# Mutating a nanobody against a Piscirickettsia spermidine N(1)-acetyltransferase

Target, spermidine N(1)-acetyltransferase from Piscirickettsia: MDIYIRGYESNDAEDLHRIFSQKSVYSNTFQLPTPSLDKIIAKYQQRLEHNNQYSFVAVDKQLDQVIGESTISIPDTLRRSHSASFGIIVDENYRGQGIGSLLTCHVIDFCFNWLGKIRIELEVYSQNQAAIALYEKHGFKIEGHCKNYALYQGKYTDGYLMAKLKED

Starting nanobody (VHH), the binder: QVQLQESGGGLVQAGGSLRLSCAASGSISSFYRMGWYRQAPGKEREFVAAIYRGDVIKYADSVKGRFTISRDNAKNTVYLQMNSLKPEDTAVYYCAVTDYLNVANPYWGQGTQVTVSS

Predicted complex (target, then binder):
């Protein structure tokens, strides 16, 4: 499977809408079920125009289809400008093929070596053991346990704050 | 089951034009996108163009400005208008249709040969 990463382009919104429509994807993010295509288009257009957000996509090279995405967000607060946060989504038909690791490695390199950040953060639901294992493999550590963090199928789930610090 | 039949290939001089057609039959109401791919001798199959159900269109950089993808929903047919053809466009052209529920495994046609002579 040939997978590569490139910057988000406006033509990618259809593929991203498809991915956000998948139950395993929206259940493990803040995305509500049955997402509007127009709202996905607007969200990513705003990200293109915002200087503190960088969106990347993972592409199946043979089919030229977007199958994953990550967005890096930089806080507007100057005293937190040394940090970045990010999220990852992967098409459920492409799970188990290292795409999450590829996106995570790209985020780490981009944040540490090109944006000059020293802290990368993320939030993950406590039941998402696959994602937690992925981030721990890449050197992220749990820094916080957030009780009743988000609504999940009618019940509240806990979340973890995880971070990776740049080594000296 | 979806069945795809390409047509419109052939031999053409450099600078000429061809129009490929792909007729789809079977249960196609769940199609996510329809597209064209090509494979030259000794090379891997590569993306050419796609049209999504929502009418978003994508082109490979190598064909942008020269090729136009379109479709006729009444006939369940996708077209590829190929203008300003170059010898480098010589390949077998495949139609592909992608199911919304299984985008990793599109349905493929059998291909049509396009040959561009210098």
């Amino acid at each position: 499977m040939d997978i590569y990463i490139r910057g988000y382009e406006s033509n990618d919104a259809e593929d991203l809408h498809r991915i956000f429509s998948q139950k395993s994807v929206y259940s493990n993010t803040f995305q509500l079920p049955t997402p509007s295509l127009d709202k996905i288009i607007a969200k990513y257009q705003q990200r293109l125009e915002h200087n503190n957000q960088y969106s990347f996509v993972a592409v199946d090279k043979q089919l030229d289809q977007v199958i994953g995405e990550s967005t890096i967000s930089i806080p507007d607060t100057l005293r937190r400008s040394h940090s970045a946060s990010f999220g990852i989504i992967v098409d459920e038909n492409y799970r188990g093929q290292g795409i999450g690791s590829l996106l995570t490695c790209h985020v780490i390199d981009f944040c540490f070596n090109w944006l000059g950040k020293i802290r990368i953060e993320l939030e993950v639901y406590s039941q998402n053991q696959a994602a937690i294992a992925l981030y721990e493999k890449h050197g992220f550590k749990i820094e916080g346990h957030c009780k009743n963090y988000a609504l999940y199928q009618g019940k509240y789930t806990d979340g973890y704050l995880m971070a990776k610090l740049k080594e000296d | 089951q979806v069945q795809l039949q390409e047509s419109g290939g052939g031999l053409v001089q450099a600078g000429g034009s061809l129009r490929l057609s792909c007729a789809a039959s079977g249960s196609i109401s769940s199609f996510y996108r329809m597209g064209w791919y090509r494979q030259a001798p000794g090379k891997e199959r590569e993306f050419v163009a796609a049209i999504y159900r929502g009418d978003v269109i994508k082109y490979a950089d190598s064909v942008k400005g020269r090729f136009t993808i379109s479709r006729d929903n009444a006939k369940n047919t996708v077209y590829l208008q190929m203008n300003s053809l170059k010898p480098e466009d010589t390949a077998v052209y495949y139609c592909a249709v992608t199911d919304y529920l299984n985008v990793a495994n599109p349905y493929w046609g059998q291909g049509t040969q396009v040959t561009v002579s210098s």

The site on the target comprised helical residues D12, E14, D15 and R18, strand residues R6, D64, Q65 and V66, and loop residues N11, Q62, L63, D91, N93 and Y94. Numbering is sequential along each chain and follows no antibody scheme.

At the start, the binder's Y32, Y52, V56 and K58 met the target's acidic stretch from N11 to D15, while its R33 and several framework residues lay against target Q62 to Q65. CDR3 reached target R18, L63, Q65, N93 and Y94. Each step placed a mutation in the running best and was compared with it. All structures and effects on binding described here were computed, not measured.

## Step 1: Y52R

Y52R, in CDR2, was predicted to diminish binding sharply. The tyrosine had packed against target E14 and D15 and hydrogen-bonded to D15. Arginine formed a salt bridge with D15 and a hydrogen bond to the N11 backbone, but gave up the packing.

Elsewhere, binder K58 gained a salt bridge with target D64 and binder V103 settled against target Q65, while binder Y32 lost hydrogen bonds to target E14, D15 and R18. Added positive charge apparently could not replace a flat ring, even on an acidic surface. Y52 was kept.

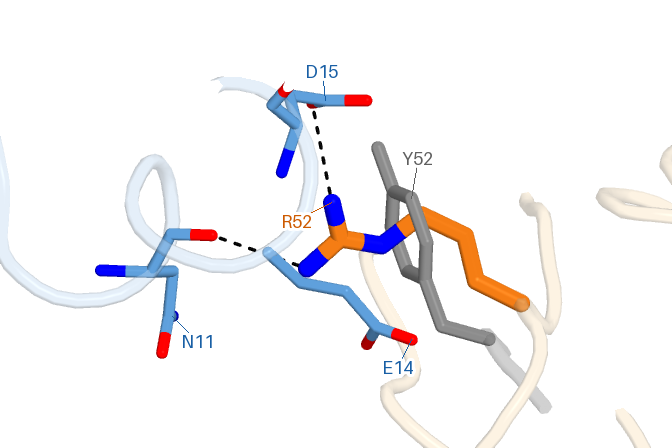
Y52R beside target N11, E14 and D15, with the old side chain in gray, the new one in orange and target residues in blue. Only one of the repeated predictions is pictured each time, with dashes for its possible hydrogen bonds; some don't hold up in repeat predictions, and the text doesn't count them.

## Step 2: N102G

With N102G in CDR3, computed binding went down steeply. The asparagine had only grazed target N93, and glycine made similarly faint contact with N93 and R18.

The losses fell on its neighbors: binder Y100 and V103 came away from target R18, and V103 lost its backbone hydrogen bond to target Q65. Glycine allows a backbone much more freedom, so N102 may have been helping to hold the loop in shape. The mutation was dropped.

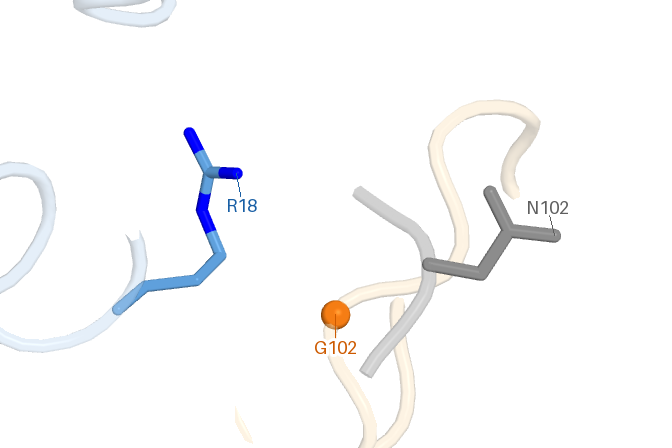
N102G near target R18, with the old binder superimposed on the new pose.

## Step 3: Y100E

The modelled interface improved with Y100E, in CDR3. Tyrosine and glutamate both packed against target R18, so the contacts alone did not explain the gain. A negative side chain near arginine plausibly offered better charge complementarity, although no salt bridge appeared. Y100E entered the running best.

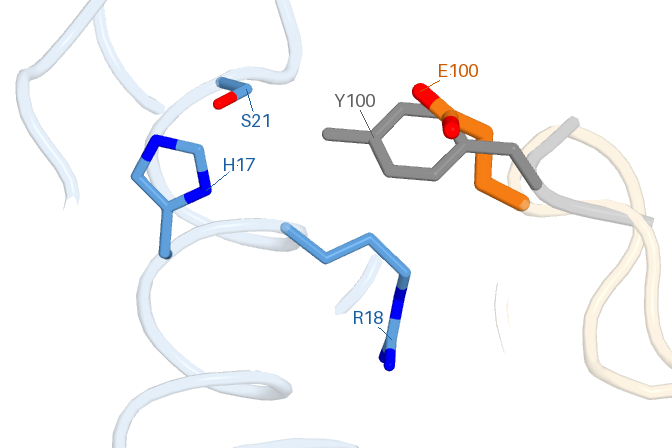
Y100E with target H17, R18 and S21.

## Step 4: V103Y

The V103Y variant was predicted to bind far worse. This CDR3 valine had rested against target R18 and Q65, with a backbone hydrogen bond to Q65. The tyrosine variant could not be placed reliably on the target, leaving no new contacts to interpret. A large ring may not have fitted the space that suited a compact, branched side chain. V103 stayed.

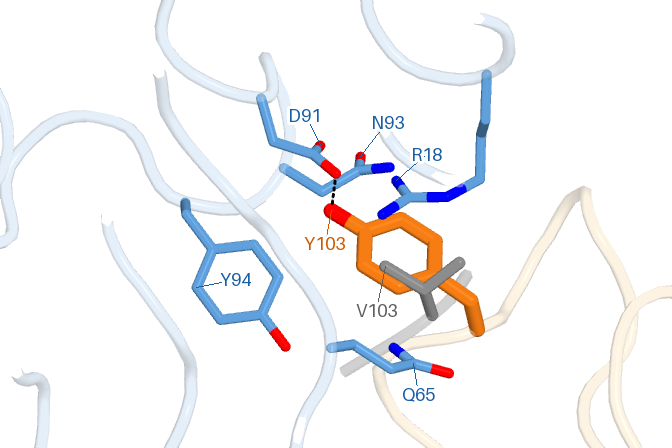
V103Y with target R18, Q65, D91, N93 and Y94.

## Step 5: G54L

G54L, in CDR2, left computed binding essentially unchanged. Glycine had made only slight contact with target E14. Leucine packed against target E14 and L37 and formed a backbone hydrogen bond to E14, and binder Y32 also gained packing on E14. There was evidently room for a side chain, but the contacts did not show why filling it brought no benefit. The running best retained G54.

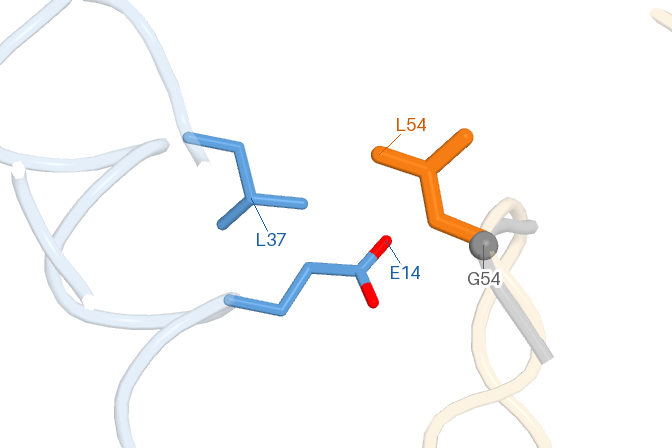
G54L next to target E14 and L37.

## Step 6: R33Y

The modelled interface deteriorated severely with R33Y, in CDR1. Arginine had hydrogen-bonded to the backbone of target L63 and D64 and to Q65, against which it also packed. With tyrosine, the docking arrangement became too uncertain to read.

Arginine's long, flexible side chain ends in a group that can donate hydrogen bonds in several directions. A rigid ring with a lone hydroxyl probably could not reproduce that network. R33 remained.

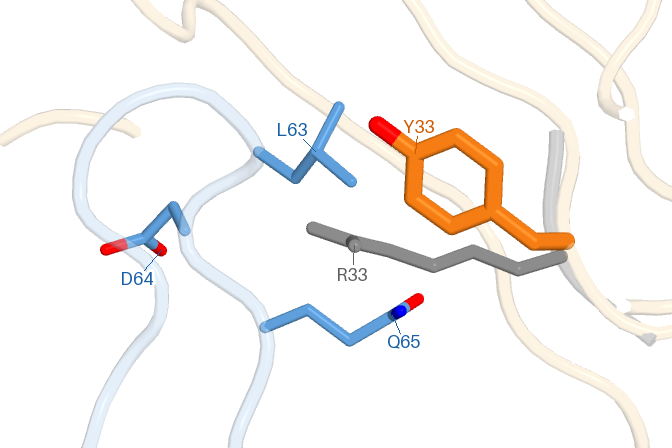
R33Y by target L63, D64 and Q65, with the variant superimposed on the earlier design's pose.

## Step 7: T98M

T98M, near the base of CDR3, was predicted to boost binding. Threonine had scarcely reached target Q65, whereas methionine packed against target L63. That leucine was already contacted by binder Y37, P106 and W108, so the longer, nonpolar side chain probably extended an existing hydrophobic cluster. The running best now carried Y100E and T98M.

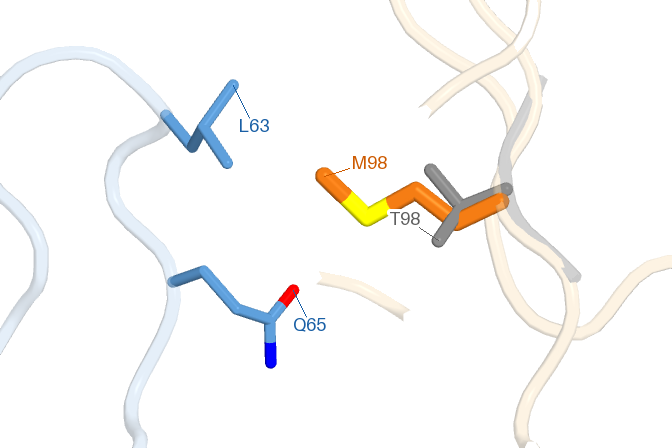
T98M with target L63 and Q65.

## Step 8: A104W

Computed binding went down markedly with A104W, in CDR3. Alanine had packed against target Y94, and tryptophan touched both Y94 and N93. However, binder L101 lost its backbone hydrogen bond to target N93, and binder E44 came close to the similarly charged target D2. The bulky ring seemed to gain its contact by displacing the loop and shifting the binder. A104 was retained.

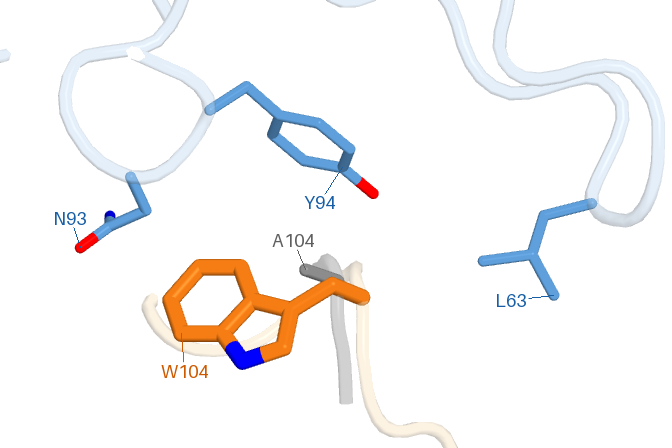
A104W with target L63, N93 and Y94.

## Step 9: G54L with M98 present

G54L, now made in the design containing T98M, produced no appreciable change in predicted binding. Leucine packed against target E14, which glycine had only brushed. Binder Y32 gained packing on E14 and binder M98 on target Q65, but binder V56 lost its packing on E14. These exchanges may have roughly cancelled. As in step 5, leucine was tolerated and was not carried forward.

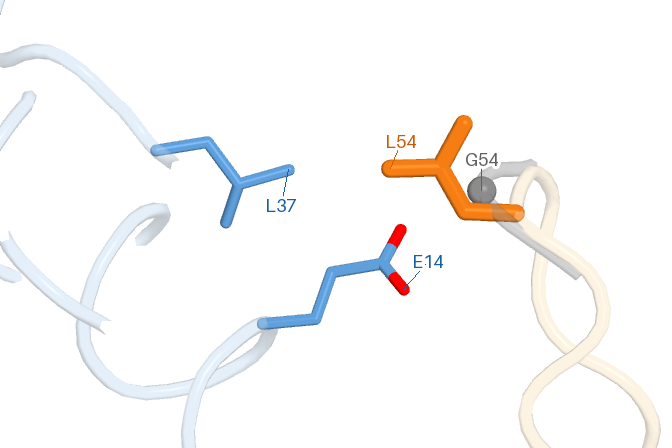
G54L in the M98 background, with target E14 and L37.

## Step 10: K58S

K58S, in CDR2, was predicted to diminish binding greatly. Lysine had formed salt bridges with target D12 and D15 and packed against N11, though it also sat near the positive target R6. The serine variant yielded no dependable pose.

Short and uncharged, serine could supply neither the reach nor the charge. The result suggested that pairing with the aspartates outweighed any repulsion from R6. K58 stayed in place.

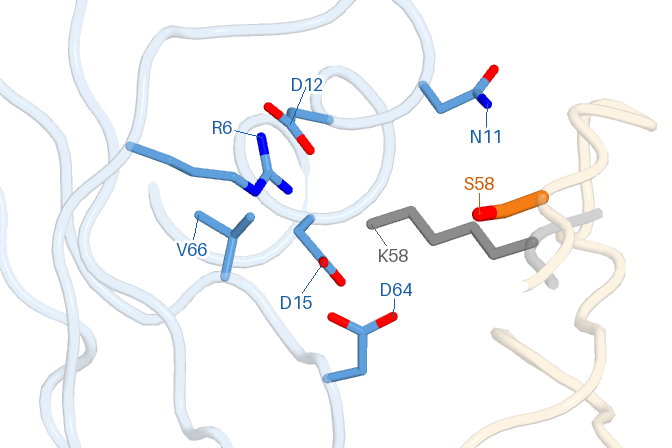
K58S with target R6, N11, D12, D15, D64 and V66.

## Step 11: V103F

With V103F, the nanobody was predicted to bind much worse. Phenylalanine preserved the valine's packing on target R18 and Q65 and added target Y94. Around it, binder R33 lost its hydrogen bond to target Q65, binder V56 left target N11, and binder E100 left target R18. Binder E44 also approached the negative target D2.

Since both phenylalanine and tyrosine fared badly here, ring bulk was a likelier cause than the tyrosine's hydroxyl. Valine was kept.

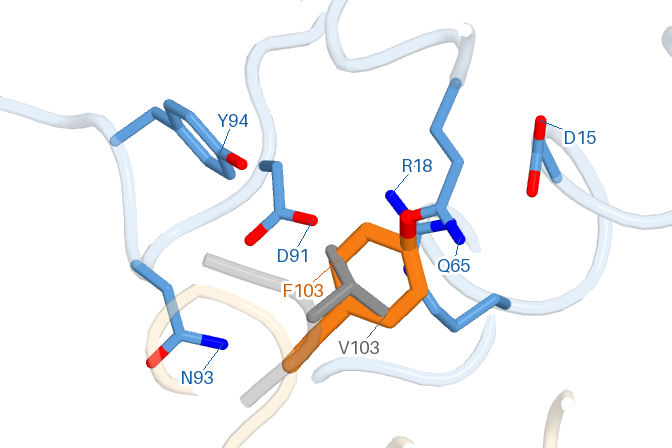
V103F with target D15, R18, Q65, D91, N93 and Y94.

## Step 12: Y32I

Y32I, in CDR1, sent computed binding down sharply. Tyrosine had hydrogen-bonded to the backbone of target E14 and D15 and to the D15 side chain, while packing against R18. Isoleucine kept only the R18 packing.

Binder G54 gained a backbone hydrogen bond to target E14, but binder E44 lost its bond to target Q62 and binder E100 its packing on target R18. The mutation removed both ring and hydroxyl, so this step could not say which mattered. It was set aside.

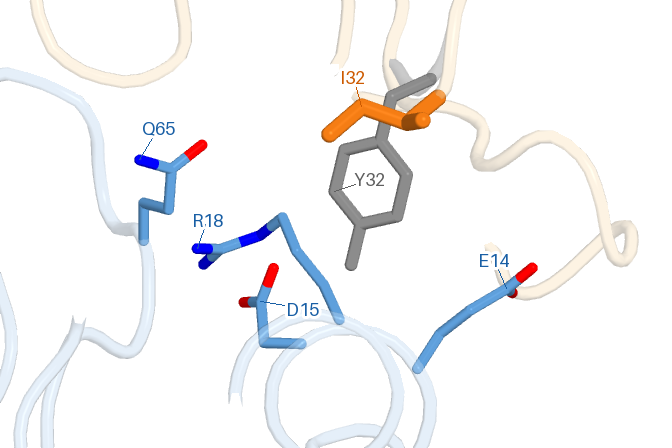
Y32I with target E14, D15, R18 and Q65.

## Step 13: Y32D

The modelled interface deteriorated substantially with Y32D. In place of the tyrosine's hydrogen bonds and packing, aspartate formed a salt bridge with target R18 but sat close to the negative target D15.

Binder V103 regained a backbone hydrogen bond to target Q65, whereas binder R33, V56 and L101 lost contacts with target Q65, N11 and N93, respectively. Charge repulsion may have contributed, but the poor result with neutral isoleucine suggested that losing the aromatic side chain was costly in itself. Y32 remained.

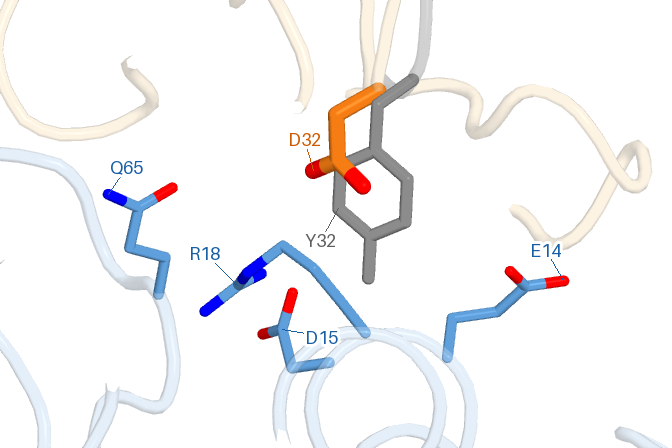
Y32D with target E14, D15, R18 and Q65.

## Step 14: Y32F

The Y32F variant was predicted to bind about as well as the running best. Phenylalanine lacked the tyrosine's hydrogen bonds, but packed across target E14, D15 and R18. Together with isoleucine and aspartate, this pointed to the aromatic ring as the important feature and the hydroxyl as dispensable. With no gain from the swap, tyrosine was kept.

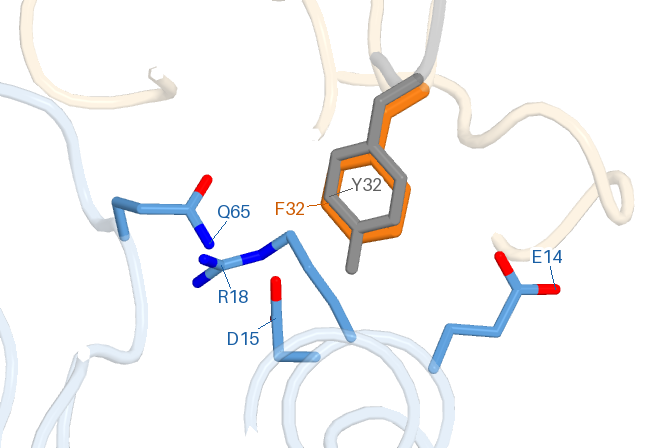
Y32F with target E14, D15, R18 and Q65.

## Step 15: L101E

Computed binding held steady with L101E, in CDR3. Leucine and glutamate each hydrogen-bonded to target N93 through the backbone. Neither side chain made a contact, which probably explained why exchanging a nonpolar group for a charged one mattered so little. L101 was retained.

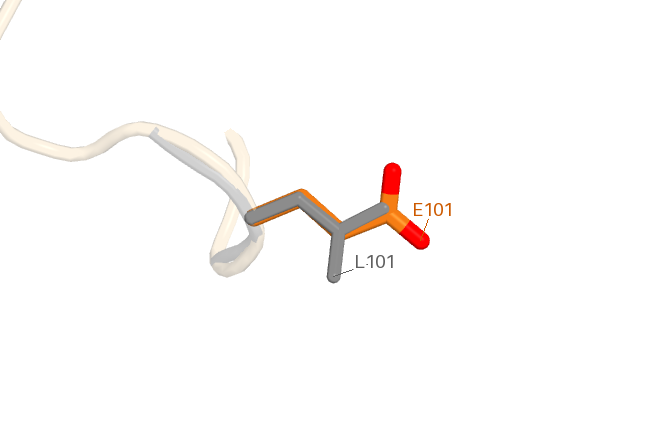
L101E, with no target residue near enough to be drawn.

## Step 16: V56T

V56T, in CDR2, was predicted to boost binding. Threonine kept the valine's packing against target N11 and E14 and added hydrogen bonds to E14 through both its side chain and its backbone. Binder Y32 also gained packing on E14, and binder G54 a backbone hydrogen bond to it.

Threonine has nearly the shape of valine, with a hydroxyl replacing a methyl group. It therefore seemed to give the acidic residue a polar partner without disturbing the fit. V56T joined Y100E and T98M in the running best.

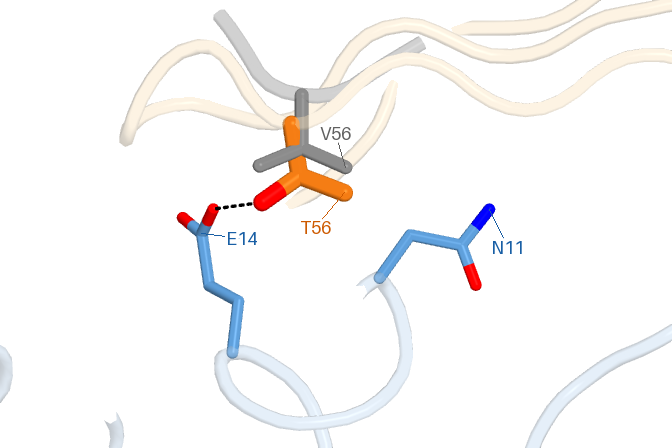
V56T beside target N11 and E14.

## Step 17: L101S

L101S made no real difference to the modelled interface. Serine kept the same backbone hydrogen bond to target N93 that leucine had made. Shrinking the side chain thus appeared to remove nothing the target used, and the running best stood.

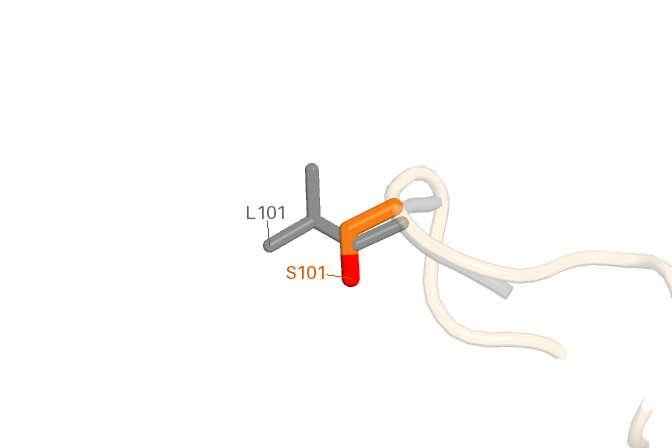
L101S, with no target residue within drawing range.

## Step 18: L101D

With L101D, predicted binding stayed about level. The backbone hydrogen bond to target N93 persisted from leucine to aspartate. Glutamate, serine and aspartate had all behaved like leucine, consistent with a position that contributed through its main chain. L101 was left unchanged.

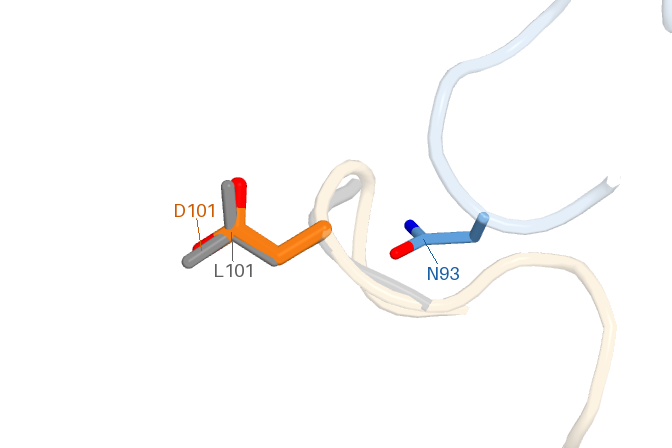
L101D near target N93.

## The final design

The best design overall carried V56T, T98M and Y100E. It was predicted to bind far better than the starting nanobody, and its interface was modelled with confidence.

Final sequence: QVQLQESGGGLVQAGGSLRLSCAASGSISSFYRMGWYRQAPGKEREFVAAIYRGDTIKYADSVKGRFTISRDNAKNTVYLQMNSLKPEDTAVYYCAVMDELNVANPYWGQGTQVTVSS

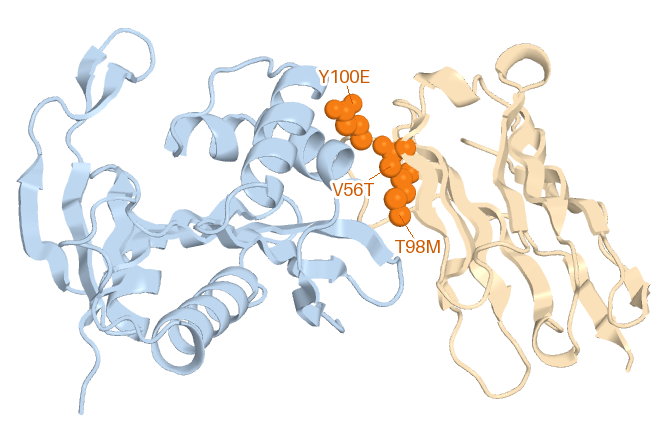
The whole final complex, with the target in pale blue, the binder in pale orange and side chains that differ from the start as orange spheres.

## What the target wanted from a binder

Along the target's stretch from N11 to R18, the predictions favored aromatic packing supported by well-placed polar groups. That meant tyrosine or phenylalanine at binder position 32, tyrosine at 52, threonine at 56 to hydrogen-bond with target E14, and lysine at 58 to pair with target D12 and D15. Glutamate was preferred to tyrosine at binder position 100, beside target R18.

Around target L63 to Q65, they favored the hydrogen bonding of binder R33 and the nonpolar reach of binder M98. Binder Y37, F47, P106 and W108 also packed there, though none was varied. In CDR3, the models preferred to keep N102 and the small side chains of V103 and A104. Binder position 101 accepted every substitution tried, and position 54 accepted leucine without benefit.

The predictions argued against large rings at binder positions 103 and 104, glycine at 102, replacing the ring at 32 or 52 with a nonaromatic side chain, and removing the basic residues at 33 and 58. A new salt bridge or extra packing did not raise computed binding when it came at the expense of contacts already in place.